# Minibinder mutations against a DNA polymerase V subunit

The target is the translesion error-prone DNA polymerase V autoproteolytic subunit.

Target sequence: MGFPSPAADYIEDRIDLNEVLAPNPLSTFFFRNDGVNMVNAFIPPKALLVVDRSQTPVNGSIVVAVVNGEFVVRYLVINEIKCLLAAANPKVADIVLTGDFTAEIWGVVTGIVTQTKDLKPCTL

Starting binder: GLEDDDQEIIITEKQAELYKKFGKPDDGPQSFYYLTKEYIKKKLGKKDISNLVVKIRLINGKYTFRAIFEDENGEEHEEFITEEELLNQ

Here is the predicted structure of the unmutated complex.
Amino acid sequence: MGFPSPAADYIEDRIDLNEVLAPNPLSTFFFRNDGVNMVNAFIPPKALLVVDRSQTPVNGSIVVAVVNGEFVVRYLVINEIKCLLAAANPKVADIVLTGDFTAEIWGVVTGIVTQTKDLKPCTL
Amino acid sequence: GLEDDDQEIIITEKQAELYKKFGKPDDGPQSFYYLTKEYIKKKLGKKDISNLVVKIRLINGKYTFRAIFEDENGEEHEEFITEEELLNQ
Repeated sequence: MGFPSPAADYIEDRIDLNEVLAPNPLSTFFFRNDGVNMVNAFIPPKALLVVDRSQTPVNGSIVVAVVNGEFVVRYLVINEIKCLLAAANPKVADIVLTGDFTAEIWGVVTGIVTQTKDLKPCTL
Repeated sequence: GLEDDDQEIIITEKQAELYKKFGKPDDGPQSFYYLTKEYIKKKLGKKDISNLVVKIRLINGKYTFRAIFEDENGEEHEEFITEEELLNQ
């Protein structure tokens, strides 16, 4: 007599990815990231970003911002000393936010989905 | 640089139906999907389309729409639509 399969028990408690990733569907957009500026934040090329426009960004949020009329994805860094949009790639410069700079936070990244077929092999 | 970090909104039929279920038809991402679908049917003379995917980029502060779909014969099409064209249909 074998043990009941753990997979069989798990199937009865289904996970609905729409509920996990998009709890606020009216304000949620899906973005395709095609770049490396946030690679060290686990956002590689071809990652799908779940972006919620109803969330209030805070220090350390990953945000989609509009800078000079284009979308960018960055960490928001706000503290007593700094206000900037930081890249998660040491080869990429941060964007310093000033009152004269045309930058606006468009939404907060609340989920990241990467299919493993889109990842670089470790041995390359 | 910024040129290597290209971002675009992707809206599929299943996503648009999900958002329609939970929201107003004229708000949010589902509006872009259905406006694009209507534009393709009316202005481009496509009677029925399937597997529509709408990809939206922001270029110099203006939205640019890329529609990828299959026509009634299963042939794949790609159409680029400006913000002005979409909104003035």

Every structure and outcome here is a computed prediction, and none comes from an assay.

## Round 1

Problem: What is your call on the binder mutation L58E: keep, cut, or indifferent?

Solution: Cut; predicted binding worsens. The binder's L58, in strand 2, rests against target V66, G69, E70 and F71. The variant cannot be placed reliably, but glutamate plausibly suits neither the nonpolar side chains nor the acidic E70. The starting binder remains the template, meaning the best design so far.

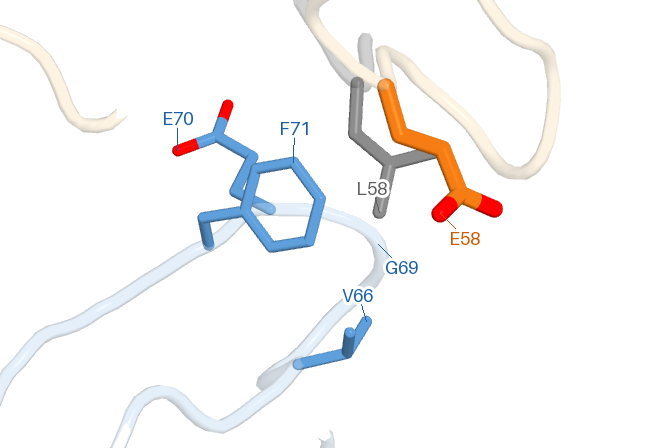
L58E is overlaid on the earlier pose near target V66, G69, E70 and F71, with the old side chain gray, the new one orange and target residues blue. Throughout, dashed lines are the polar contacts of just the one model drawn; only those that persist from model to model count as bonds in the text.

## Round 2

Problem: Does I10R reduce the binder's affinity for the target?

Solution: Yes, predicted affinity decreases, so the template stands. In strand 1, the binder's I10 forms a backbone hydrogen bond with target F30 and leans on target R32. The mutant's position is uncertain, though repulsion between the new arginine and R32 is a reasonable guess.

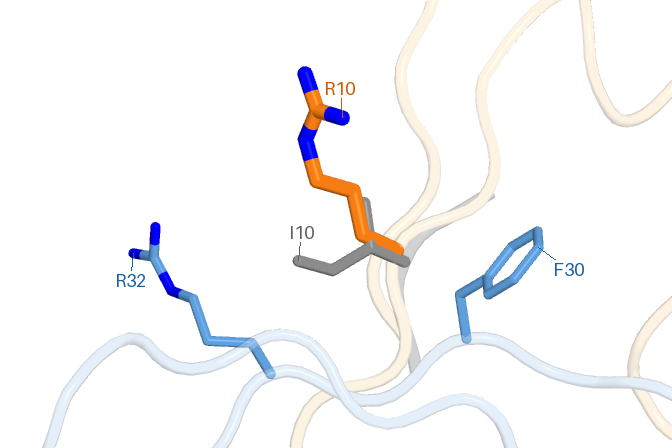
I10R is overlaid on the earlier pose beside target F30 and R32.

## Round 3

Problem: Does E8W leave the binder's affinity intact?

Solution: No, computed affinity drops, and E8 stays. This strand 1 residue pairs its backbone with that of target R32. Tryptophan could in principle do the same, and the variant yields no dependable complex, so the contacts do not explain the loss.

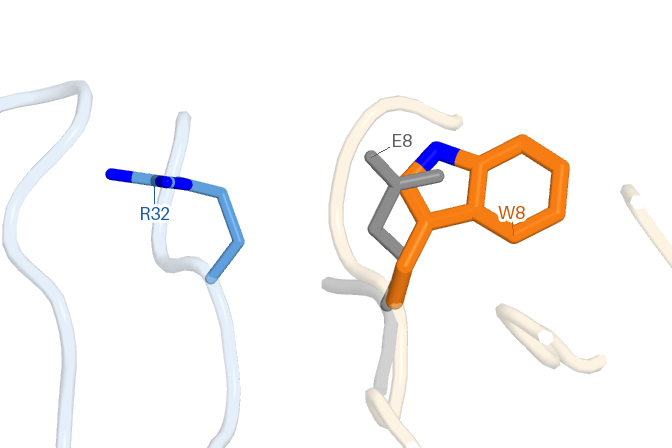
E8W is shown beside target R32.

## Round 4

Problem: Does I9L give the binder better affinity than the template has?

Solution: Yes, far better predicted affinity, and this variant becomes the template. From strand 1, I9 touches target F29, F31, F71 and W106, and leucine keeps all but F71. The binder's D4 also gains contact with target V36, and its D5 and Q7 with target V72. Leucine branches farther from the backbone than isoleucine, which may let the strand settle better against this aromatic patch.

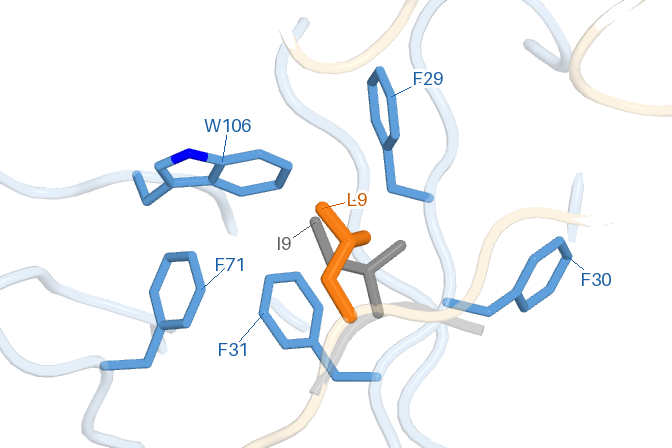
I9L is shown among target F29, F30, F31, F71 and W106.

## Round 5

Problem: Are D5N, F22A and G28E together likely to reinforce the interaction?

Solution: Yes, it is predicted to be reinforced, and all three enter the template. Binder loop residue 5 gives up its contacts with target N37 and V72 and its salt bridge to R74, lying against target E70 instead. In helix 1, A22 touches target L26 as F22 does, and the binder's L18 joins it there. Loop residue 28 has no lasting target contact in either form. The binder's Y19 loses its hydrogen bond to the target T28 backbone. No single mutation can take the credit.

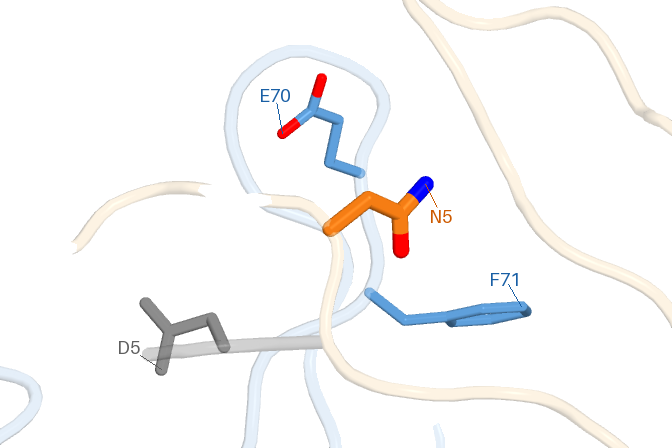
D5N is shown near target E70 and F71, with the old binder overlaid on the new pose.

## Round 6

Problem: True or false: the variant with N5H, D6L and P29L binds less tightly than the template.

Solution: True, it is modelled to bind less tightly and is dropped. H5 gains a hydrogen bond to target E70, L6 retains the contacts with target D34 and G35, and L29 in helix 2 still meets target F29 and W106. In helix 1, Q15 leaves target F30 and Y19 loses its hydrogen bond to the target L26 backbone, although Q15 gains one to target T28. That rearrangement may matter, but its cause is not isolated.

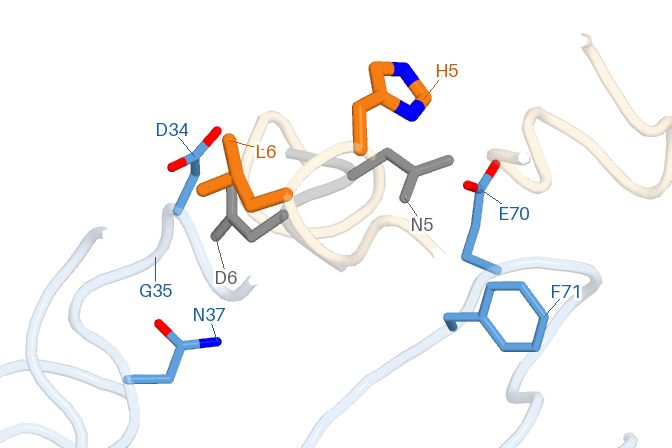
D6L and N5H are shown with target D34, G35, N37, E70 and F71.

## Round 7

Problem: Keep, cut, or indifferent: where does N5D fall?

Solution: Indifferent; predicted binding is flat, and N5 stays. Aspartate trades the contact with target E70 for packing on V72, hydrogen bonds to N37 and the V73 backbone, and a salt bridge to R74. Meanwhile, the binder's R57 loses its salt bridge to target D34. Since this reversal changes so little, the gain in round 5 probably comes from F22A, G28E or both.

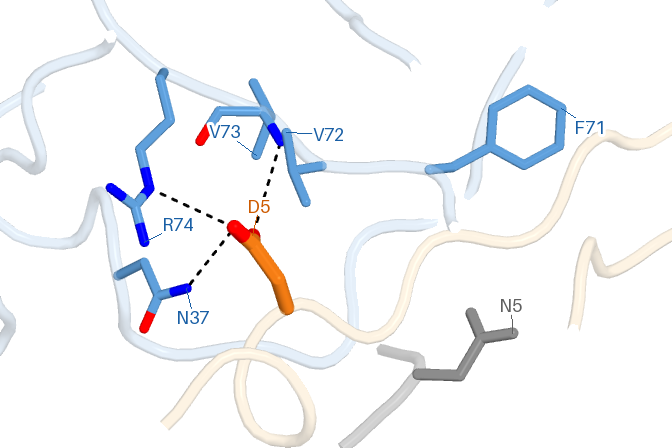
N5D is shown near target N37, V72, V73 and R74, with the old binder overlaid on the new pose.

## Round 8

Problem: Does I59V lower affinity for the target?

Solution: No, computed affinity seems steady, and the template is unchanged. I59 in strand 2 only grazes target G69 and E70, and valine grazes G69, so the missing carbon probably contributes little.

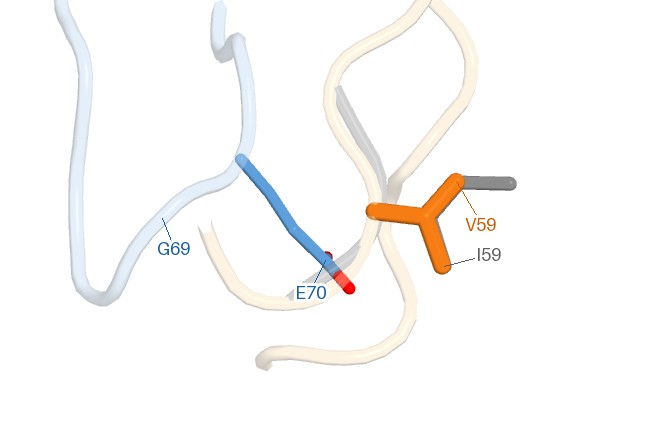
I59V is shown beside target G69 and E70.

## Round 9

Problem: Do I10W, Q15F and L58R together leave affinity intact?

Solution: No, predicted affinity drops, and none is kept. W10 preserves the contacts with target F30 and R32, while F15 in helix 1 reaches target P25 as well as F30. R58 still lies on target V66 and F71, but exchanges packing on E70 for a hydrogen bond to the G69 backbone. Charge on this largely nonpolar patch may be costly, as suspected for L58E, though either companion mutation could be responsible.

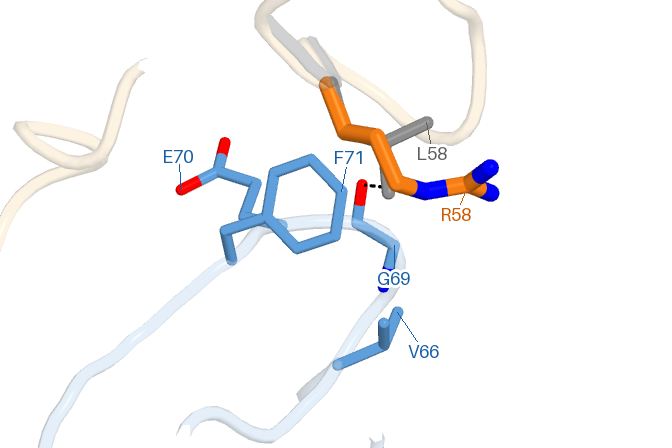
L58R is shown against target V66, G69, E70 and F71.

## Round 10

Problem: Does Q30I improve on the template's affinity?

Solution: Yes, modelled affinity is better, and Q30I joins the template. Both side chains reach from helix 2 to target F29, and isoleucine probably offers the ring a more suitable nonpolar surface than an amide does. The binder's Q15 also gains a hydrogen bond to the target T28 backbone.

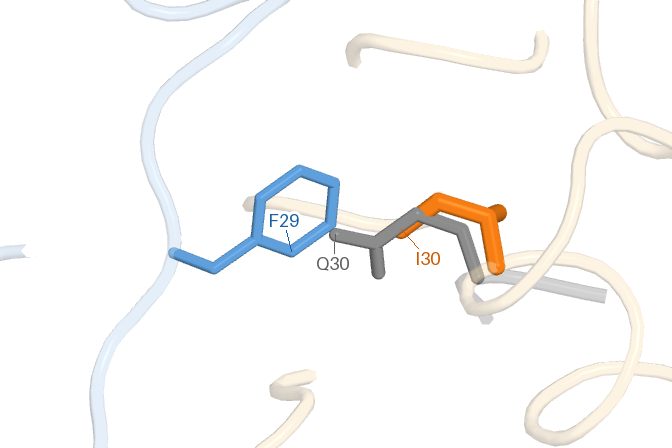
Q30I is shown next to target F29.

## Round 11

Problem: Is L9F likely to reinforce the interaction?

Solution: No, it is predicted to undermine it severely, so L9 stays. Phenylalanine keeps leucine's contacts with target F29, F31 and W106 and adds F71. However, the binder's D6 loses its backbone pairing with target D34, and its Q7 leaves target V72 while gaining contacts with F31 and D34. The bulky ring may push the preceding stretch of binder out of place.

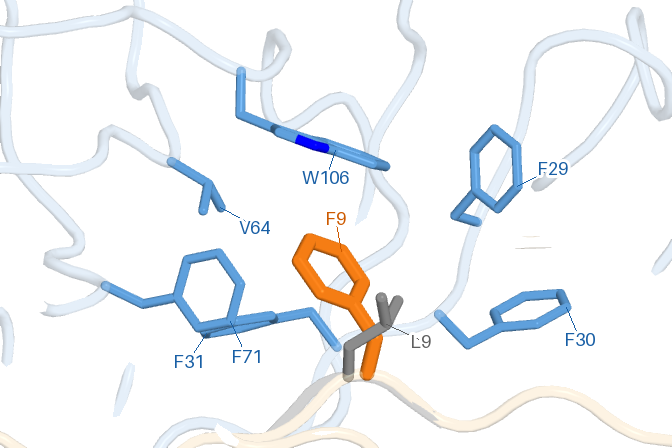
L9F is shown among target F29, F31, V64, F71 and W106.

## Round 12

Problem: True or false: the D4E variant binds less tightly than the template.

Solution: False; predicted binding is roughly equal, and D4 remains. Either acid at this loop position sits near the negative charge of target E70, so the longer side chain appears to change little.

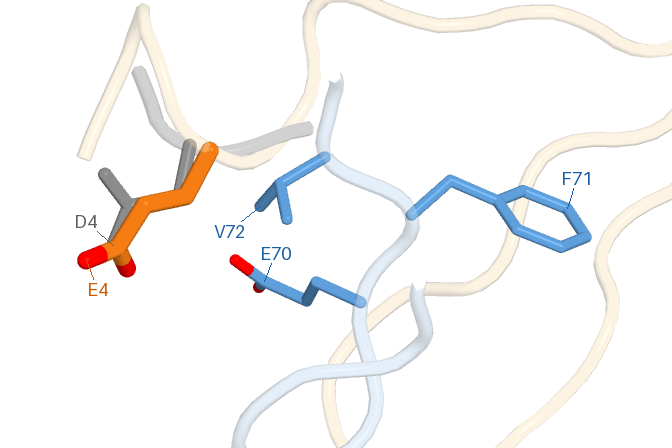
D4E is shown near target E70, F71 and V72.

## Round 13

Problem: What is the call on D6E: keep, cut, or indifferent?

Solution: Indifferent; computed binding is flat, and the template keeps D6. This loop residue stops packing against target D34 but retains its backbone hydrogen bond there and still touches target G35. The backbone may matter more than the side chain.

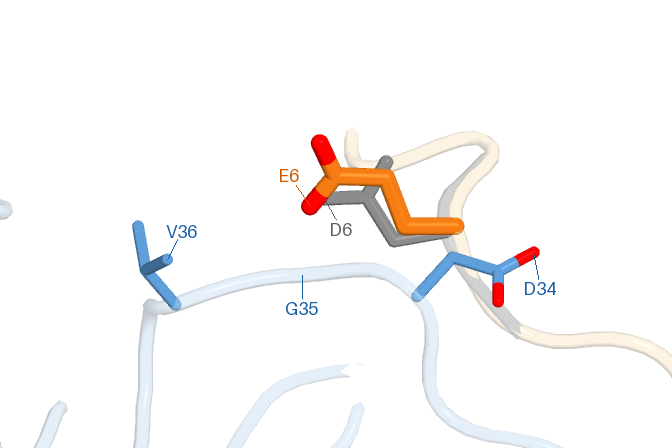
D6E is shown beside target D34, G35 and V36.

## Round 14

Problem: Do E8K, A22S and N60F together reduce affinity?

Solution: Yes, predicted affinity decreases sharply, and all are discarded. In the template, E8 pairs with the target R32 backbone near the acidic D34, A22 touches target L26, and loop residue N60 skims target G69 and E70. Lysine might seem a good neighbor for D34, but the variant has no trustworthy placement, leaving both the cause and the responsible mutation unknown.

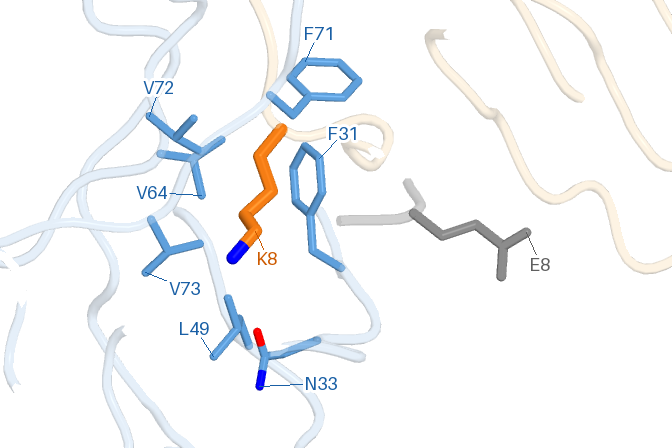
E8K is overlaid on the earlier pose, with target F31, N33, F71, V72 and V73 among the residues drawn.

## Round 15

Problem: Is affinity intact after Q7E, L9I and L18Q?

Solution: No, modelled affinity drops steeply, and the template stands. In strand 1, E7 loses glutamine's hydrogen bond to target N33 and its packing on F71, V72 and V73, lying against F31, N33 and D34. I9 leaves target F29 and F31 for F71 while keeping W106. In helix 1, Q18 only brushes target P25 and L26, where leucine sits snugly. The binder shifts, and its D6 unpairs from target D34. Round 4 makes L9I a suspect, but the others may contribute.

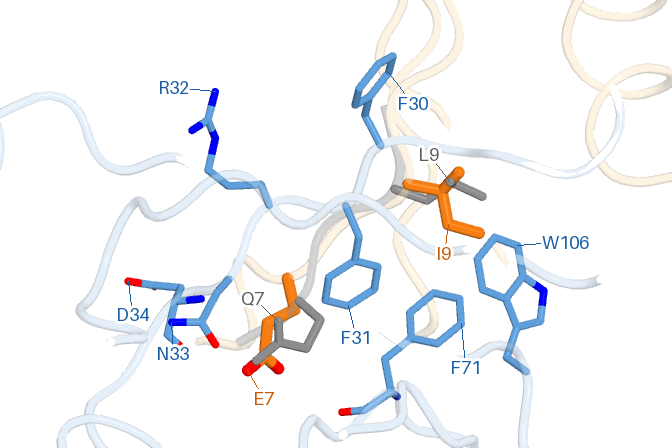
Q7E and L9I are shown with target F31, N33, D34, F71 and W106.

## Round 16

Problem: Does D6W give better affinity than the template has?

Solution: No, predicted affinity is about equal, and D6 is retained. Tryptophan preserves the backbone pairing with target D34, adds a further hydrogen bond to it and reaches target R32. The binder's N5 gains target G35 and N37, but its Q7 loses target F71 and its R57 loses the salt bridge to D34. These changes may cancel.

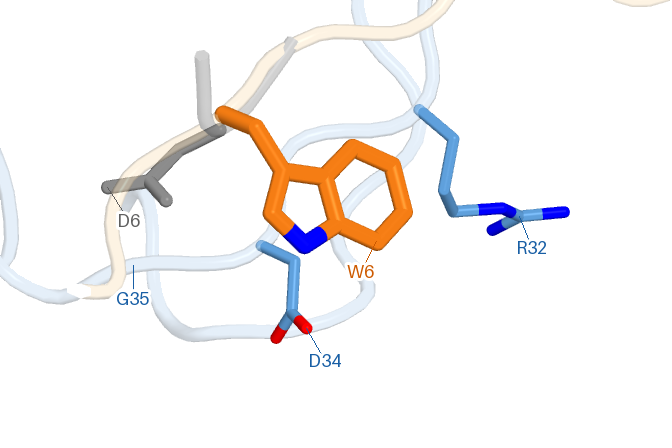
D6W is shown beside target R32, D34 and G35.

## The best design

The final template carries D5N, I9L, F22A, G28E and Q30I, and is predicted to bind far better than the start, with a confidently modelled interface.

Final binder: GLEDNDQELIITEKQAELYKKAGKPDDEPISFYYLTKEYIKKKLGKKDISNLVVKIRLINGKYTFRAIFEDENGEEHEEFITEEELLNQ

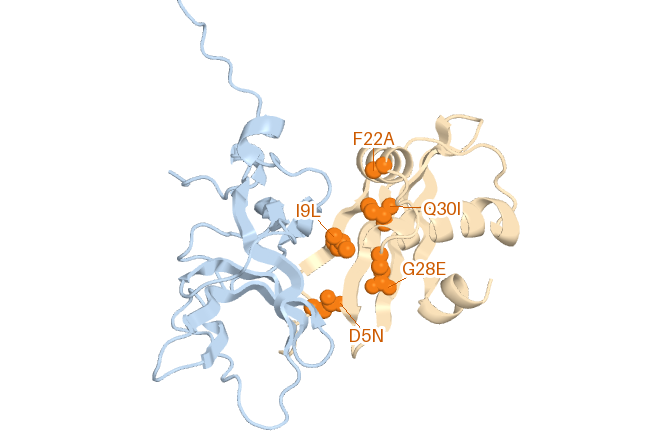
The whole final complex is shown with the target pale blue, the binder pale orange and side chains that differ from the start as orange spheres.

## What this target wants from a binder

The predictions favor backbone pairing of binder positions 6, 8 and 10 with target D34, R32 and F30. Along this stretch, they prefer leucine at 9 against target F29, F31 and W106, and the best design keeps Q7 hydrogen-bonded to target N33.

Nonpolar side chains surround this core: binder I30 and P29 on target F29, L58 on target V66 and F71, and L18, Y19 and A22 on target L26. Of these, only I30 and L58 are supported by single mutations. Binder positions 4, 5 and 59 tolerate conservative swaps, and 6 accepts even tryptophan.

The predictions argue against isoleucine or phenylalanine at 9, tryptophan at 8, arginine at 10, and glutamate, or perhaps any charge, at 58. Overall, they seem to favor side chains that fit without disturbing the backbone pairing over those that merely add contacts.